# Side-chain changes in a minibinder against a Dyadobacter DUF4142 protein

The site on this DUF4142 domain-containing protein, from an unclassified Dyadobacter, poses a mixed chemical problem. Tryptophan, methionine and alanine offer nonpolar surface, but they lie among charged and polar side chains that are costly to strip of water. A binder must cover the former while accommodating the latter. All structures and binding outcomes here are computed predictions, not measurements.

Target sequence: MKIATYTLITIICLSSLSCTLNEPPVPPEIDKQFVRSASDLNLLCMRAGETALNRSTAPDLRRYAGESVAFANAMNRELIALGWQKRIPVKELSDAGTGKIDSLRAEPGESFDAAFMEMVVTAHYDLVAVYEMEVASGQDMSIRAWARTKLPIIRENLEKAILVKDSI

Starting binder, 80 residues: EEEREELFEELLDEFDQAFDFVEELAANPDSGYTPEEIAEYAASFLSVFDTIMDDEELNLTPEERAEFWRRLRERRRRRR

Structure prediction before any mutation:
């Protein structure tokens, strides 16, 4: 339902852009790459968390996974809105991300929780790096402003992920 | 000063365009979006705006934030 909704909205936005030729140009590539990369990593975390909710029986891990899914979903809603404002299409999970989810789903039961947390910690290191690059080198004022304001909670989420990983 | 005012106007234009988009969706019964979906998009734009307005490098004072919203409301009123 929501995936089809986002696809339809993207189509409508593209049609509207075609009808308004005097619209501002698309932001520089570095800002576009930030929006796409941040969204892809958020989607990876969301799909990993959903997988963990289906596979893990550890209550603390399941609670973490649910919170992670909710946060990643809320962040992607903002990235989609920002993308519409800036005419940057946000895509489905990348082939690389899909491959990582497939590998996670294939994990034996005894090693699943550790593999999940390793993936999530790695994704959060990548998120911090992606946000830091936009803050340091981004050229679109609004995208940089958004990324800079979000970066502290992205860093907090990395620290939380590390603590959860160390507790299992 | 002059660069700061130009930045202010650019932000006003961006936020104004986002509200135009939401209003166009709401006015089109064939858009395929429910009122609930449109409300979610409006809320998402507001959250993005608040996040941008909180940027430490923009360093907007409470007076500047109030003036920004006043000018945006005035622009929206005139568009109708």
């Amino acid at each position: 339902m929501k995936i089809a909704t986002y696809t339809l909205i993207t189509i409508i936005c593209l049609s509207s852009l075609s009808c308004t030729l005097n619209e501002p140009p698309v932001p520089p590539e570095i800002d576009k790459q930030f929006v796409r990369s941040a969204s892809d990593l958020n989607l990876l975390c969301m799909r990993a968390g959903e997988t963990a909710l289906n596979r893990s029986t550890a209550p603390d891990l399941r609670r973490y996974a649910g919170e992670s899914v909710a946060f990643a979903n809320a962040m992607n809603r903002e990235l989609i809105a920002l993308g519409w404002q800036k005419r940057i299409p946000v895509k489905e999970l990348s082939d690389a991300g899909t491959g990582k989810i497939d590998s996670l789903r294939a994990e034996p039961g005894e090693s699943f929780d550790a593999a999940f947390m390793e993936m999530v910690v790695t994704a959060h290191y990548d998120l911090v790096a992606v946000y830091e690059m936009e803050v340091a080198s981004g050229q679109d004022m609004s995208i940089r402003a958004w990324a800079r304001t979000k970066l502290p909670i992205i860093r907090e989420n990395l620290e939380k992920a590390i603590l959860v990983k160390d507790s299992i | 000063e002059e660069e700061r005012e130009e930045l202010f106007e650019e932000l006003l234009d961006e936020f104004d365009q986002a509200f135009d988009f939401v209003e166009e969706l709401a006015a089109n019964p064939d858009s395929g979006y429910t009122p609930e979906e449109i409300a979610e998009y409006a809320a998402s734009f507001l959250s993005v705006f608040d996040t941008i307005m909180d940027d430490e490098e923009l360093n907007l004072t409470p007076e500047e934030r109030a003036e920004f919203w006043r000018r945006l409301r005035e622009r929206r009123r005139r568009r109708r």

The binder presents two helices and a following loop to the largely helical target segments Arg77–Arg87 and Asp140–Lys150. Each variant is made from the parent sequence, meaning the best design up to that point. Changed residues always belong to the binder, and their contact partners to the target.

## 1. Binder positions 14 and 33

With arginine in place of Glu14 and methionine in place of Tyr33, predicted affinity is lower than that of the parent sequence. Glu14, in the first helix, forms a salt bridge with target Lys86 and hydrogen bonds to Gln85 and Ser142. Arginine reaches Pro24 and the Gln85 backbone but brings positive charge close to Lys86, a likely penalty. In the loop between the helices, Met33 loses the tyrosine's contact with target Leu8.

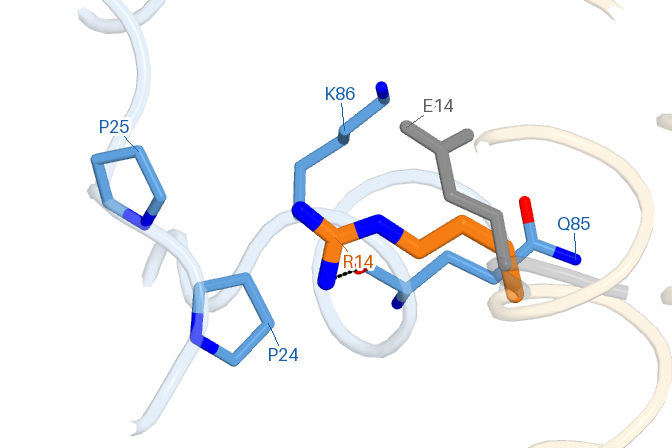
Arginine in place of Glu14 near target Pro24, Gln85 and Lys86, with the old binder laid onto the new pose (old side chain gray, new orange, target blue). Each close-up shows one of several predicted models, with close polar atoms joined by dashes; only those that persist from model to model count as bonds in the text.

## 2. Binder positions 37 and 55

After valine in place of Glu37 and alanine in place of Asp55, the modelled interface is plausibly much less stable. Position 37 makes no lasting contact in either form. Asp55, just beyond the second helix, forms a salt bridge with target Arg148 and a backbone hydrogen bond to Thr149, whereas alanine only rests against Ala145. Losing these polar links is the likelier cause.

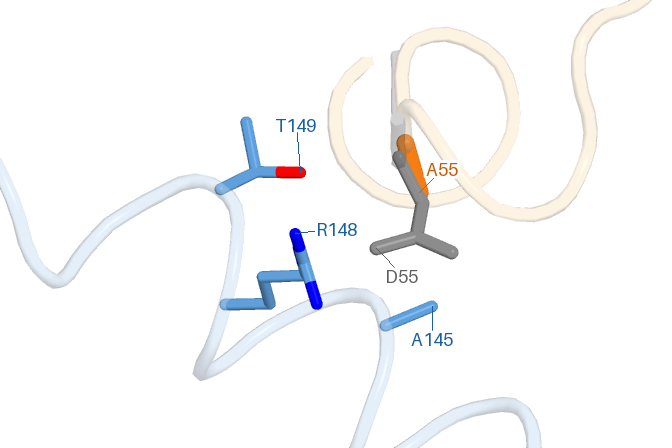
Alanine in place of Asp55, with target Ala145, Arg148 and Thr149.

## 3. Binder positions 33 and 48

Phenylalanine in place of Tyr33 with proline in place of Val48 is predicted to reduce affinity sharply. No reliable bound arrangement emerges. In the parent sequence, Val48 lies against target Glu78 and Trp146 from within the second helix. Proline lacks the amide hydrogen that a helix needs and may distort this segment.

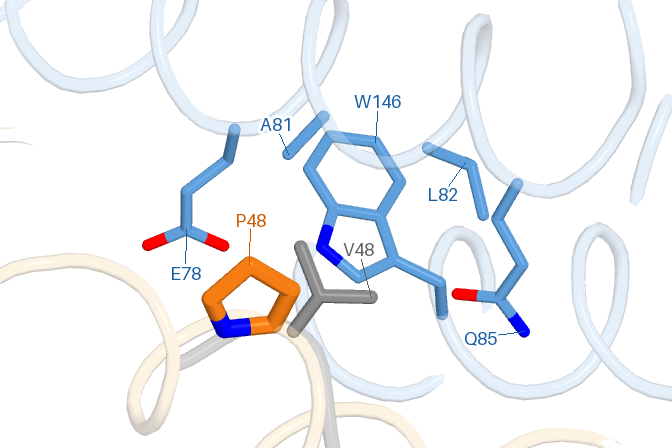
Proline in place of Val48, laid onto the parent pose near target Glu78, Leu82 and Trp146.

## 4. Binder positions 14 and 31

The variant with arginine in place of both Glu14 and Ser31 has far lower predicted affinity. Its placement on the target is uncertain. The charge reversal again removes the acidic partner of target Lys86. Loop residue Ser31 has no persistent contact to lose, so the parent contacts do not explain why this result is more severe than variant 1.

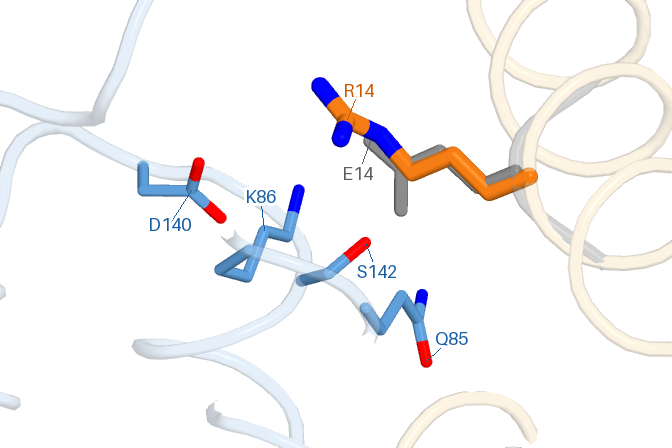
Arginine in place of Glu14, laid onto the parent pose near target Gln85, Lys86, Asp140 and Ser142.

## 5. Binder positions 48 and 55

With glutamine in place of both Val48 and Asp55, the modelled interface is plausibly far less stable. The binder finds no well-defined position. One change puts a polar amide where valine meets target Trp146, and the other removes the charge that pairs with Arg148. Either could account for the loss.

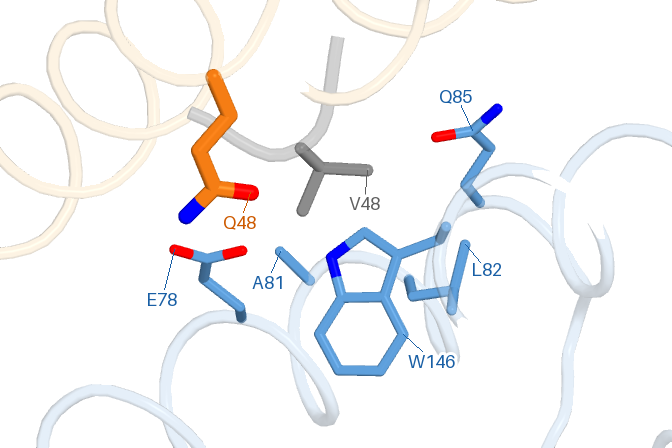
Glutamine in place of Val48, laid onto the parent pose near target Glu78, Leu82 and Trp146.

## 6. Binder positions 41 and 51

Methionine in place of Tyr41 with aspartate in place of Thr51 is expected to reduce affinity. The binder shifts, and Met41 does not keep the tyrosine's contact with target Trp84. Asp51 retains the threonine's packing against Trp146, Thr149 and Lys150, adding a hydrogen bond to Trp146 and a salt bridge to Lys150. However, it also approaches Glu78, and repulsion or the cost of burying charge may outweigh these gains.

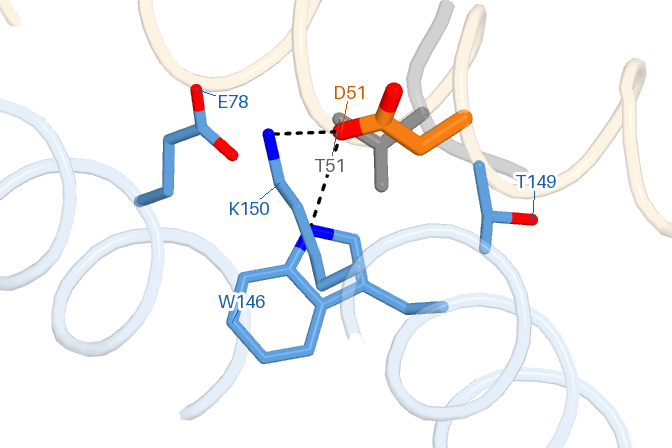
Aspartate in place of Thr51, with target Glu78, Trp146, Thr149 and Lys150.

## 7. Binder positions 33 and 40

For phenylalanine in place of Tyr33 and leucine in place of Glu40, predicted affinity is similar to that of the parent sequence, which is retained. The ring at position 33 trades target Leu8 for Trp84, and Leu40 gives up a marginal contact with Arg77. The tolerance of Phe33 here points to proline as the main problem in variant 3.

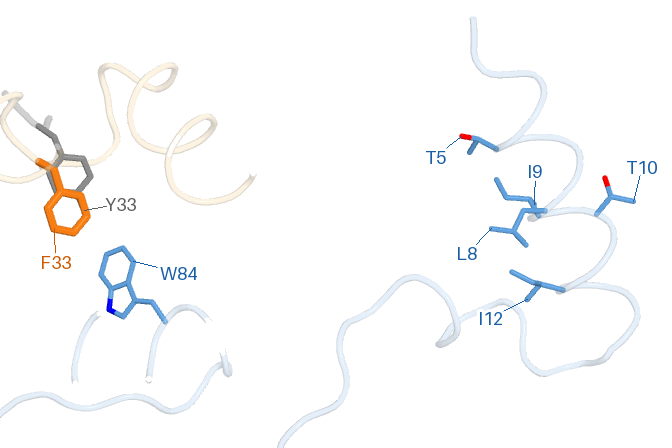
Phenylalanine in place of Tyr33, with target residues including Leu8 and Trp84.

## 8. Binder positions 21 and 44

After glutamate in place of Phe21 and alanine in place of Ser44, the modelled interface is plausibly more stable. Ser44 only grazes target Arg77 and Ala81, while alanine settles against Arg77 and is also a better helix former. Glu21 gives up the phenylalanine's packing on Trp84 and lies at the edge of contact with it and Arg87, whose charge may suit an acid. Their contributions cannot be separated, and both enter the parent sequence.

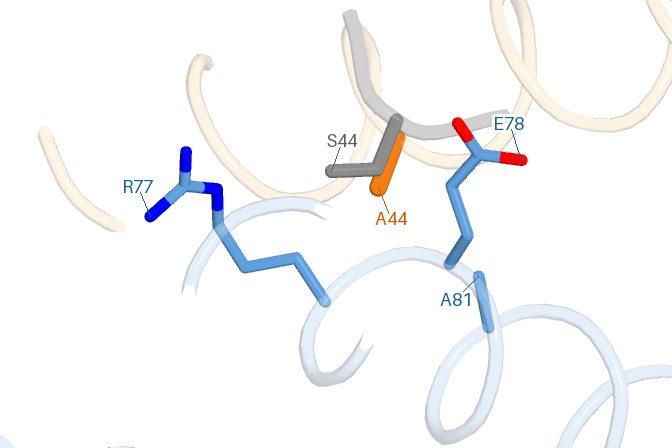
Alanine in place of Ser44, with target Arg77, Glu78 and Ala81.

## 9. Binder positions 48 and 56

Glycine in place of Val48 with tryptophan in place of Glu56 is predicted to reduce affinity greatly. No dependable complex results. Glycine removes the side chain that meets target Trp146 and probably loosens the helix, while tryptophan replaces a loop acid lying against Arg148 with a bulky ring.

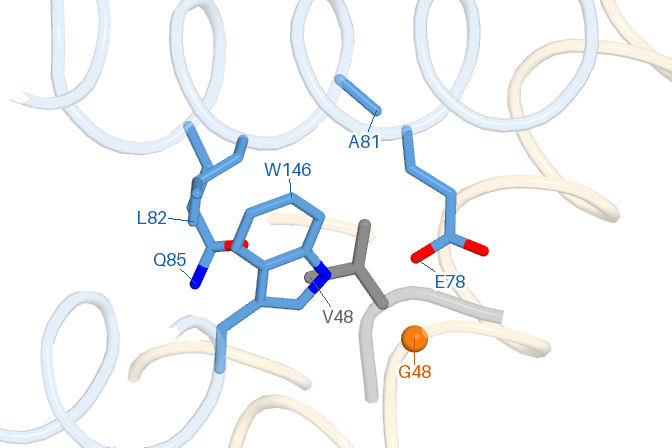
Glycine in place of Val48, laid onto the parent pose near target Glu78, Leu82 and Trp146.

## 10. Binder positions 7 and 54

The variant carrying isoleucine in place of Leu7 and proline in place of Asp54 has much lower predicted affinity. Isoleucine touches target Met141 just as leucine does. Asp54 itself only brushes Thr149, but with proline at this end of the second helix, neighboring Asp55 loses its backbone hydrogen bond to Thr149. This suggests a disturbed local backbone.

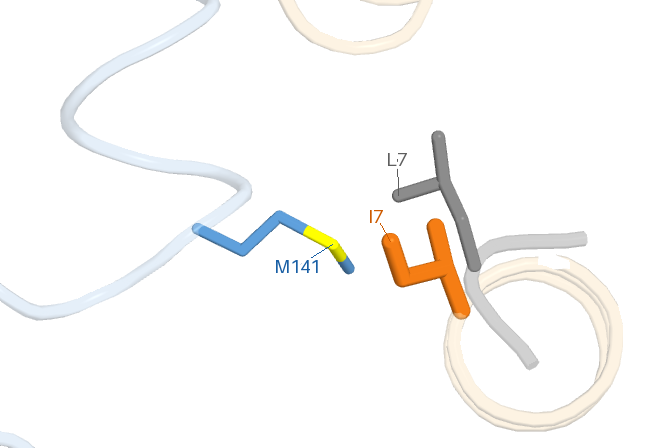
Isoleucine in place of Leu7, with target Met141.

## 11. Binder positions 49 and 56

With threonine in place of Phe49 and tryptophan in place of Glu56, the modelled interface is plausibly much less stable. The binder shifts, Thr49 loses a faint contact with target Gln85, and Trp56 still lies against Arg148. These small differences explain little, although the phenylalanine ring may help support the binder's own fold.

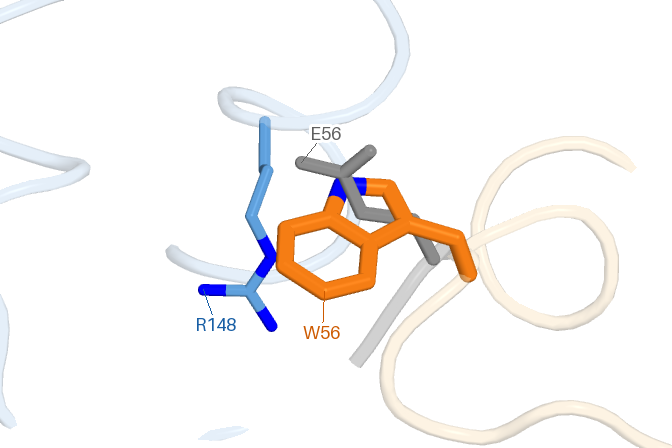
Tryptophan in place of Glu56, with target Arg148.

## 12. Binder positions 7 and 45

Aspartate in place of Leu7 with leucine in place of Phe45 is predicted to enhance affinity. Asp7, early in the first helix, remains against target Met141. Leu45 keeps the phenylalanine's contact with Ala81 but not that with Trp84. A smaller side chain may let the helices sit closer, though the contacts give no clear reason for the gain. Both changes are carried forward.

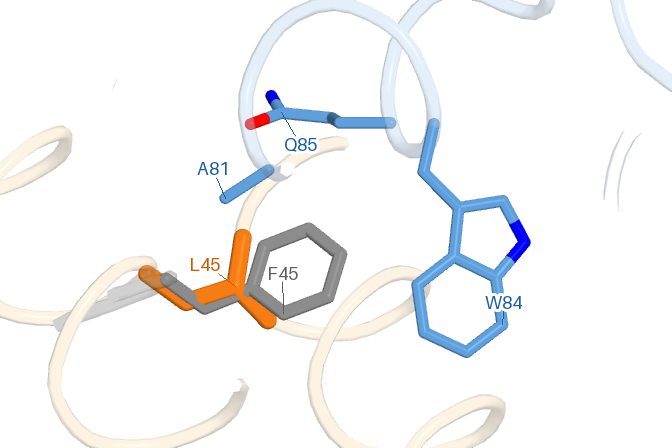
Leucine in place of Phe45, with target Ala81, Trp84 and Gln85.

## 13. Binder positions 56 and 57

With arginine in place of Glu56 and tyrosine in place of Glu57, predicted affinity is lower than that of the parent sequence. Arg56 loses a glancing contact with target Arg148, while Tyr57 lies against it as the glutamate does. The loop becomes less negative beside a positive target residue, which probably weakens their attraction.

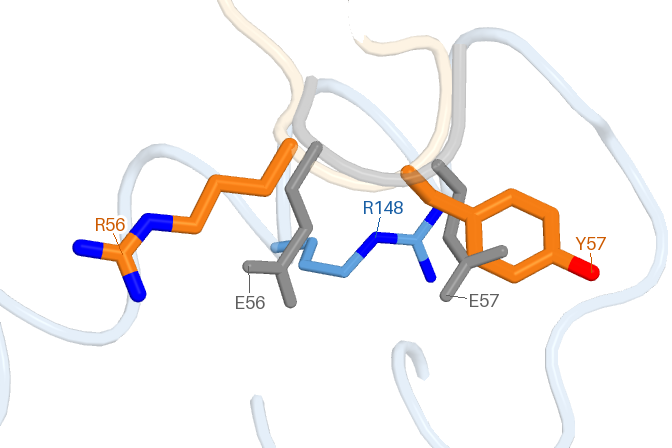
Arginine in place of Glu56 and tyrosine in place of Glu57, with target Arg148.

## 14. Binder positions 51 and 55

After glutamate in place of both Thr51 and Asp55, the modelled interface is plausibly far less stable. The bound geometry is left unresolved. In the parent sequence, both residues make backbone hydrogen bonds to target Thr149, a close approach that may leave little room for longer side chains. Glu55 preserves the charge, but Glu51 adds one near target Glu78.

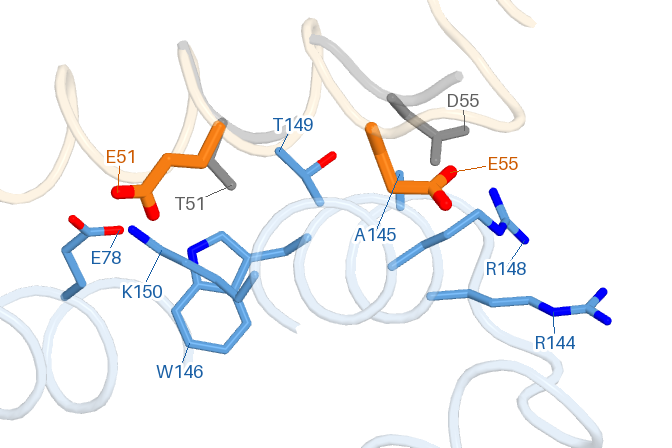
Glutamate in place of Thr51 and Asp55, laid onto the parent pose near target Glu78, Trp146, Arg148, Thr149 and Lys150.

## 15. Binder positions 48 and 52

Tyrosine in place of Val48 with histidine in place of Ile52 is expected to reduce affinity strongly. The binder adopts a different pose. Position 48 moves from target Glu78, Leu82 and Trp146 to Ala145, Trp146 and Thr149, and His52 loses the isoleucine's contacts with Ser142 and Trp146. The rings appear to fit poorly where compact aliphatic groups sit.

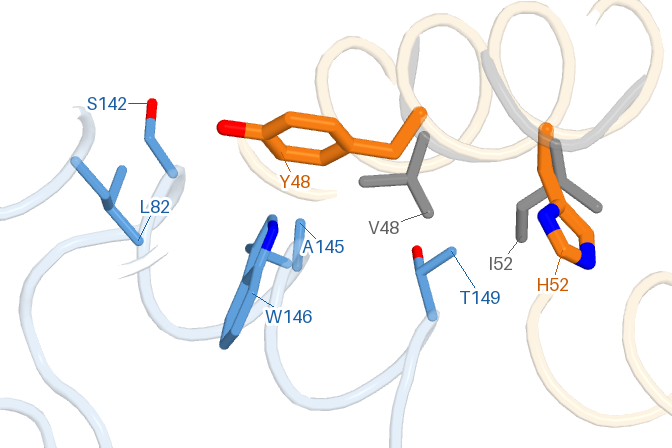
Tyrosine in place of Val48 and histidine in place of Ile52 near target Leu82, Ser142, Ala145, Trp146 and Thr149, with the old binder laid onto the new pose.

## 16. Binder positions 44 and 57

For lysine in place of Ala44 and proline in place of Glu57, predicted affinity is far lower. No trustworthy pose is obtained. Lysine would put a long, positive side chain where alanine meets target Arg77. Proline removes an acid beside Arg148 and constrains the loop, so both changes may contribute.

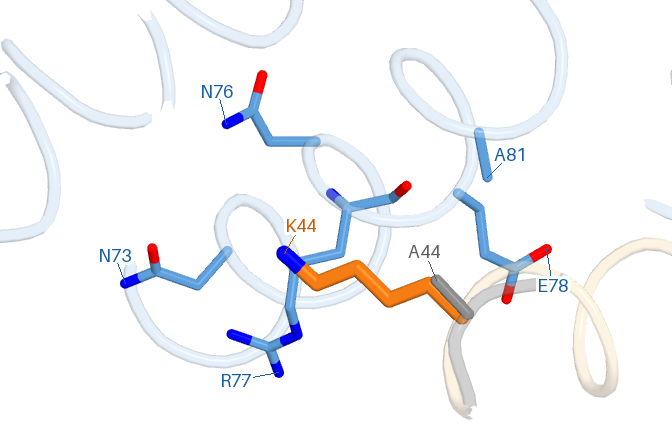
Lysine in place of Ala44, laid onto the parent pose near target Arg77, Glu78 and Ala81.

## 17. Binder positions 41 and 49

With methionine in place of Tyr41 and tyrosine in place of Phe49, the modelled interface is plausibly more stable. Tyr49 turns a faint contact with target Gln85 into a hydrogen bond, presumably through its added hydroxyl. Met41 keeps the packing on Ala81 and Trp84, unlike in variant 6, so its fit seems to depend on context. Binder Val22 and Leu45 also reach Trp84, and Leu58 reaches Met141. The pair joins the parent sequence, with neither change credited alone.

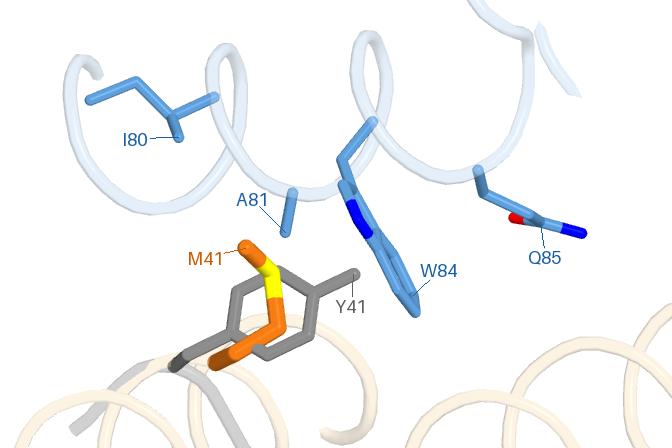
Methionine in place of Tyr41, with target Ile80, Ala81, Trp84 and Gln85.

## 18. Binder positions 14 and 44

Valine in place of Glu14 with aspartate in place of Ala44 is predicted to reduce affinity. Val14 makes a backbone hydrogen bond to target Gln85 but loses the Lys86 salt bridge and the Ser142 hydrogen bond. Asp44 gains a salt bridge with Arg77, while binder Met41 leaves Ala81. The new ion pair, and relief of the repulsion between Glu14 and target Asp140, apparently do not offset these losses.

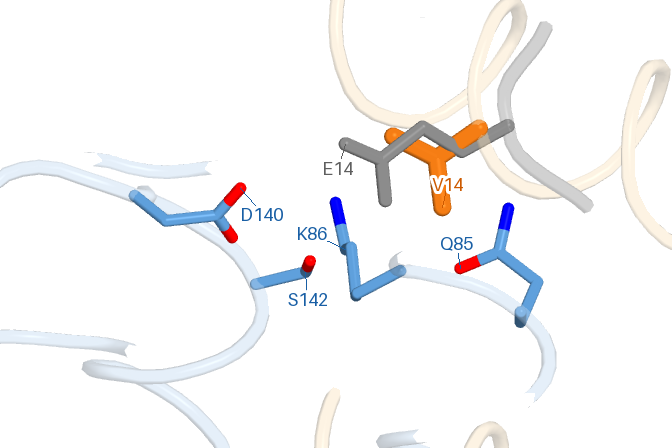
Valine in place of Glu14, with target Gln85, Lys86, Asp140 and Ser142.

## What the predictions favor at this site

The best design is variant 17, with a confidently modelled interface and far higher predicted affinity than the starting binder. It carries Asp7, Glu21, Met41, Ala44, Leu45 and Tyr49.

Final binder: EEEREEDFEELLDEFDQAFDEVEELAANPDSGYTPEEIAEMAAALLSVYDTIMDDEELNLTPEERAEFWRRLRERRRRRR

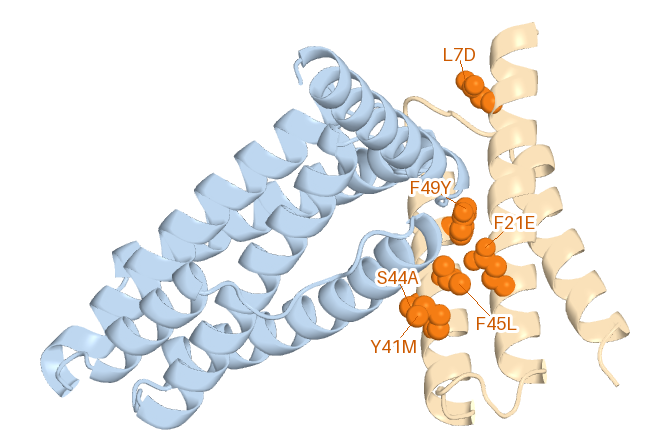
The final complex, with the target pale blue, the binder pale orange and side chains that differ from the start as orange spheres.

The predictions favor a compact, uncharged core on the binder's second helix: Val48, Thr51 and Ile52 around target Trp146, and a small residue at 44 against Arg77. Aliphatic or flexible nonpolar side chains at 22, 25, 41 and 45 cover target Trp84, while Leu11 and Leu58 lie against Met141.

Around this core, the favored design pairs binder acids with target bases: Glu14 with Lys86, Glu21 with Arg87, and the short Asp55 with Arg148, beside further acids at 56 and 57. Tyr49 supplies a hydrogen bond to target Gln85.

Because changes come in pairs, individual effects remain inferences. With that limit, the predictions argue against proline in the second helix or just after it, glycine or polar or bulky residues at 48, charge at 44 or 51, and loss of the acids facing target Lys86 and Arg148.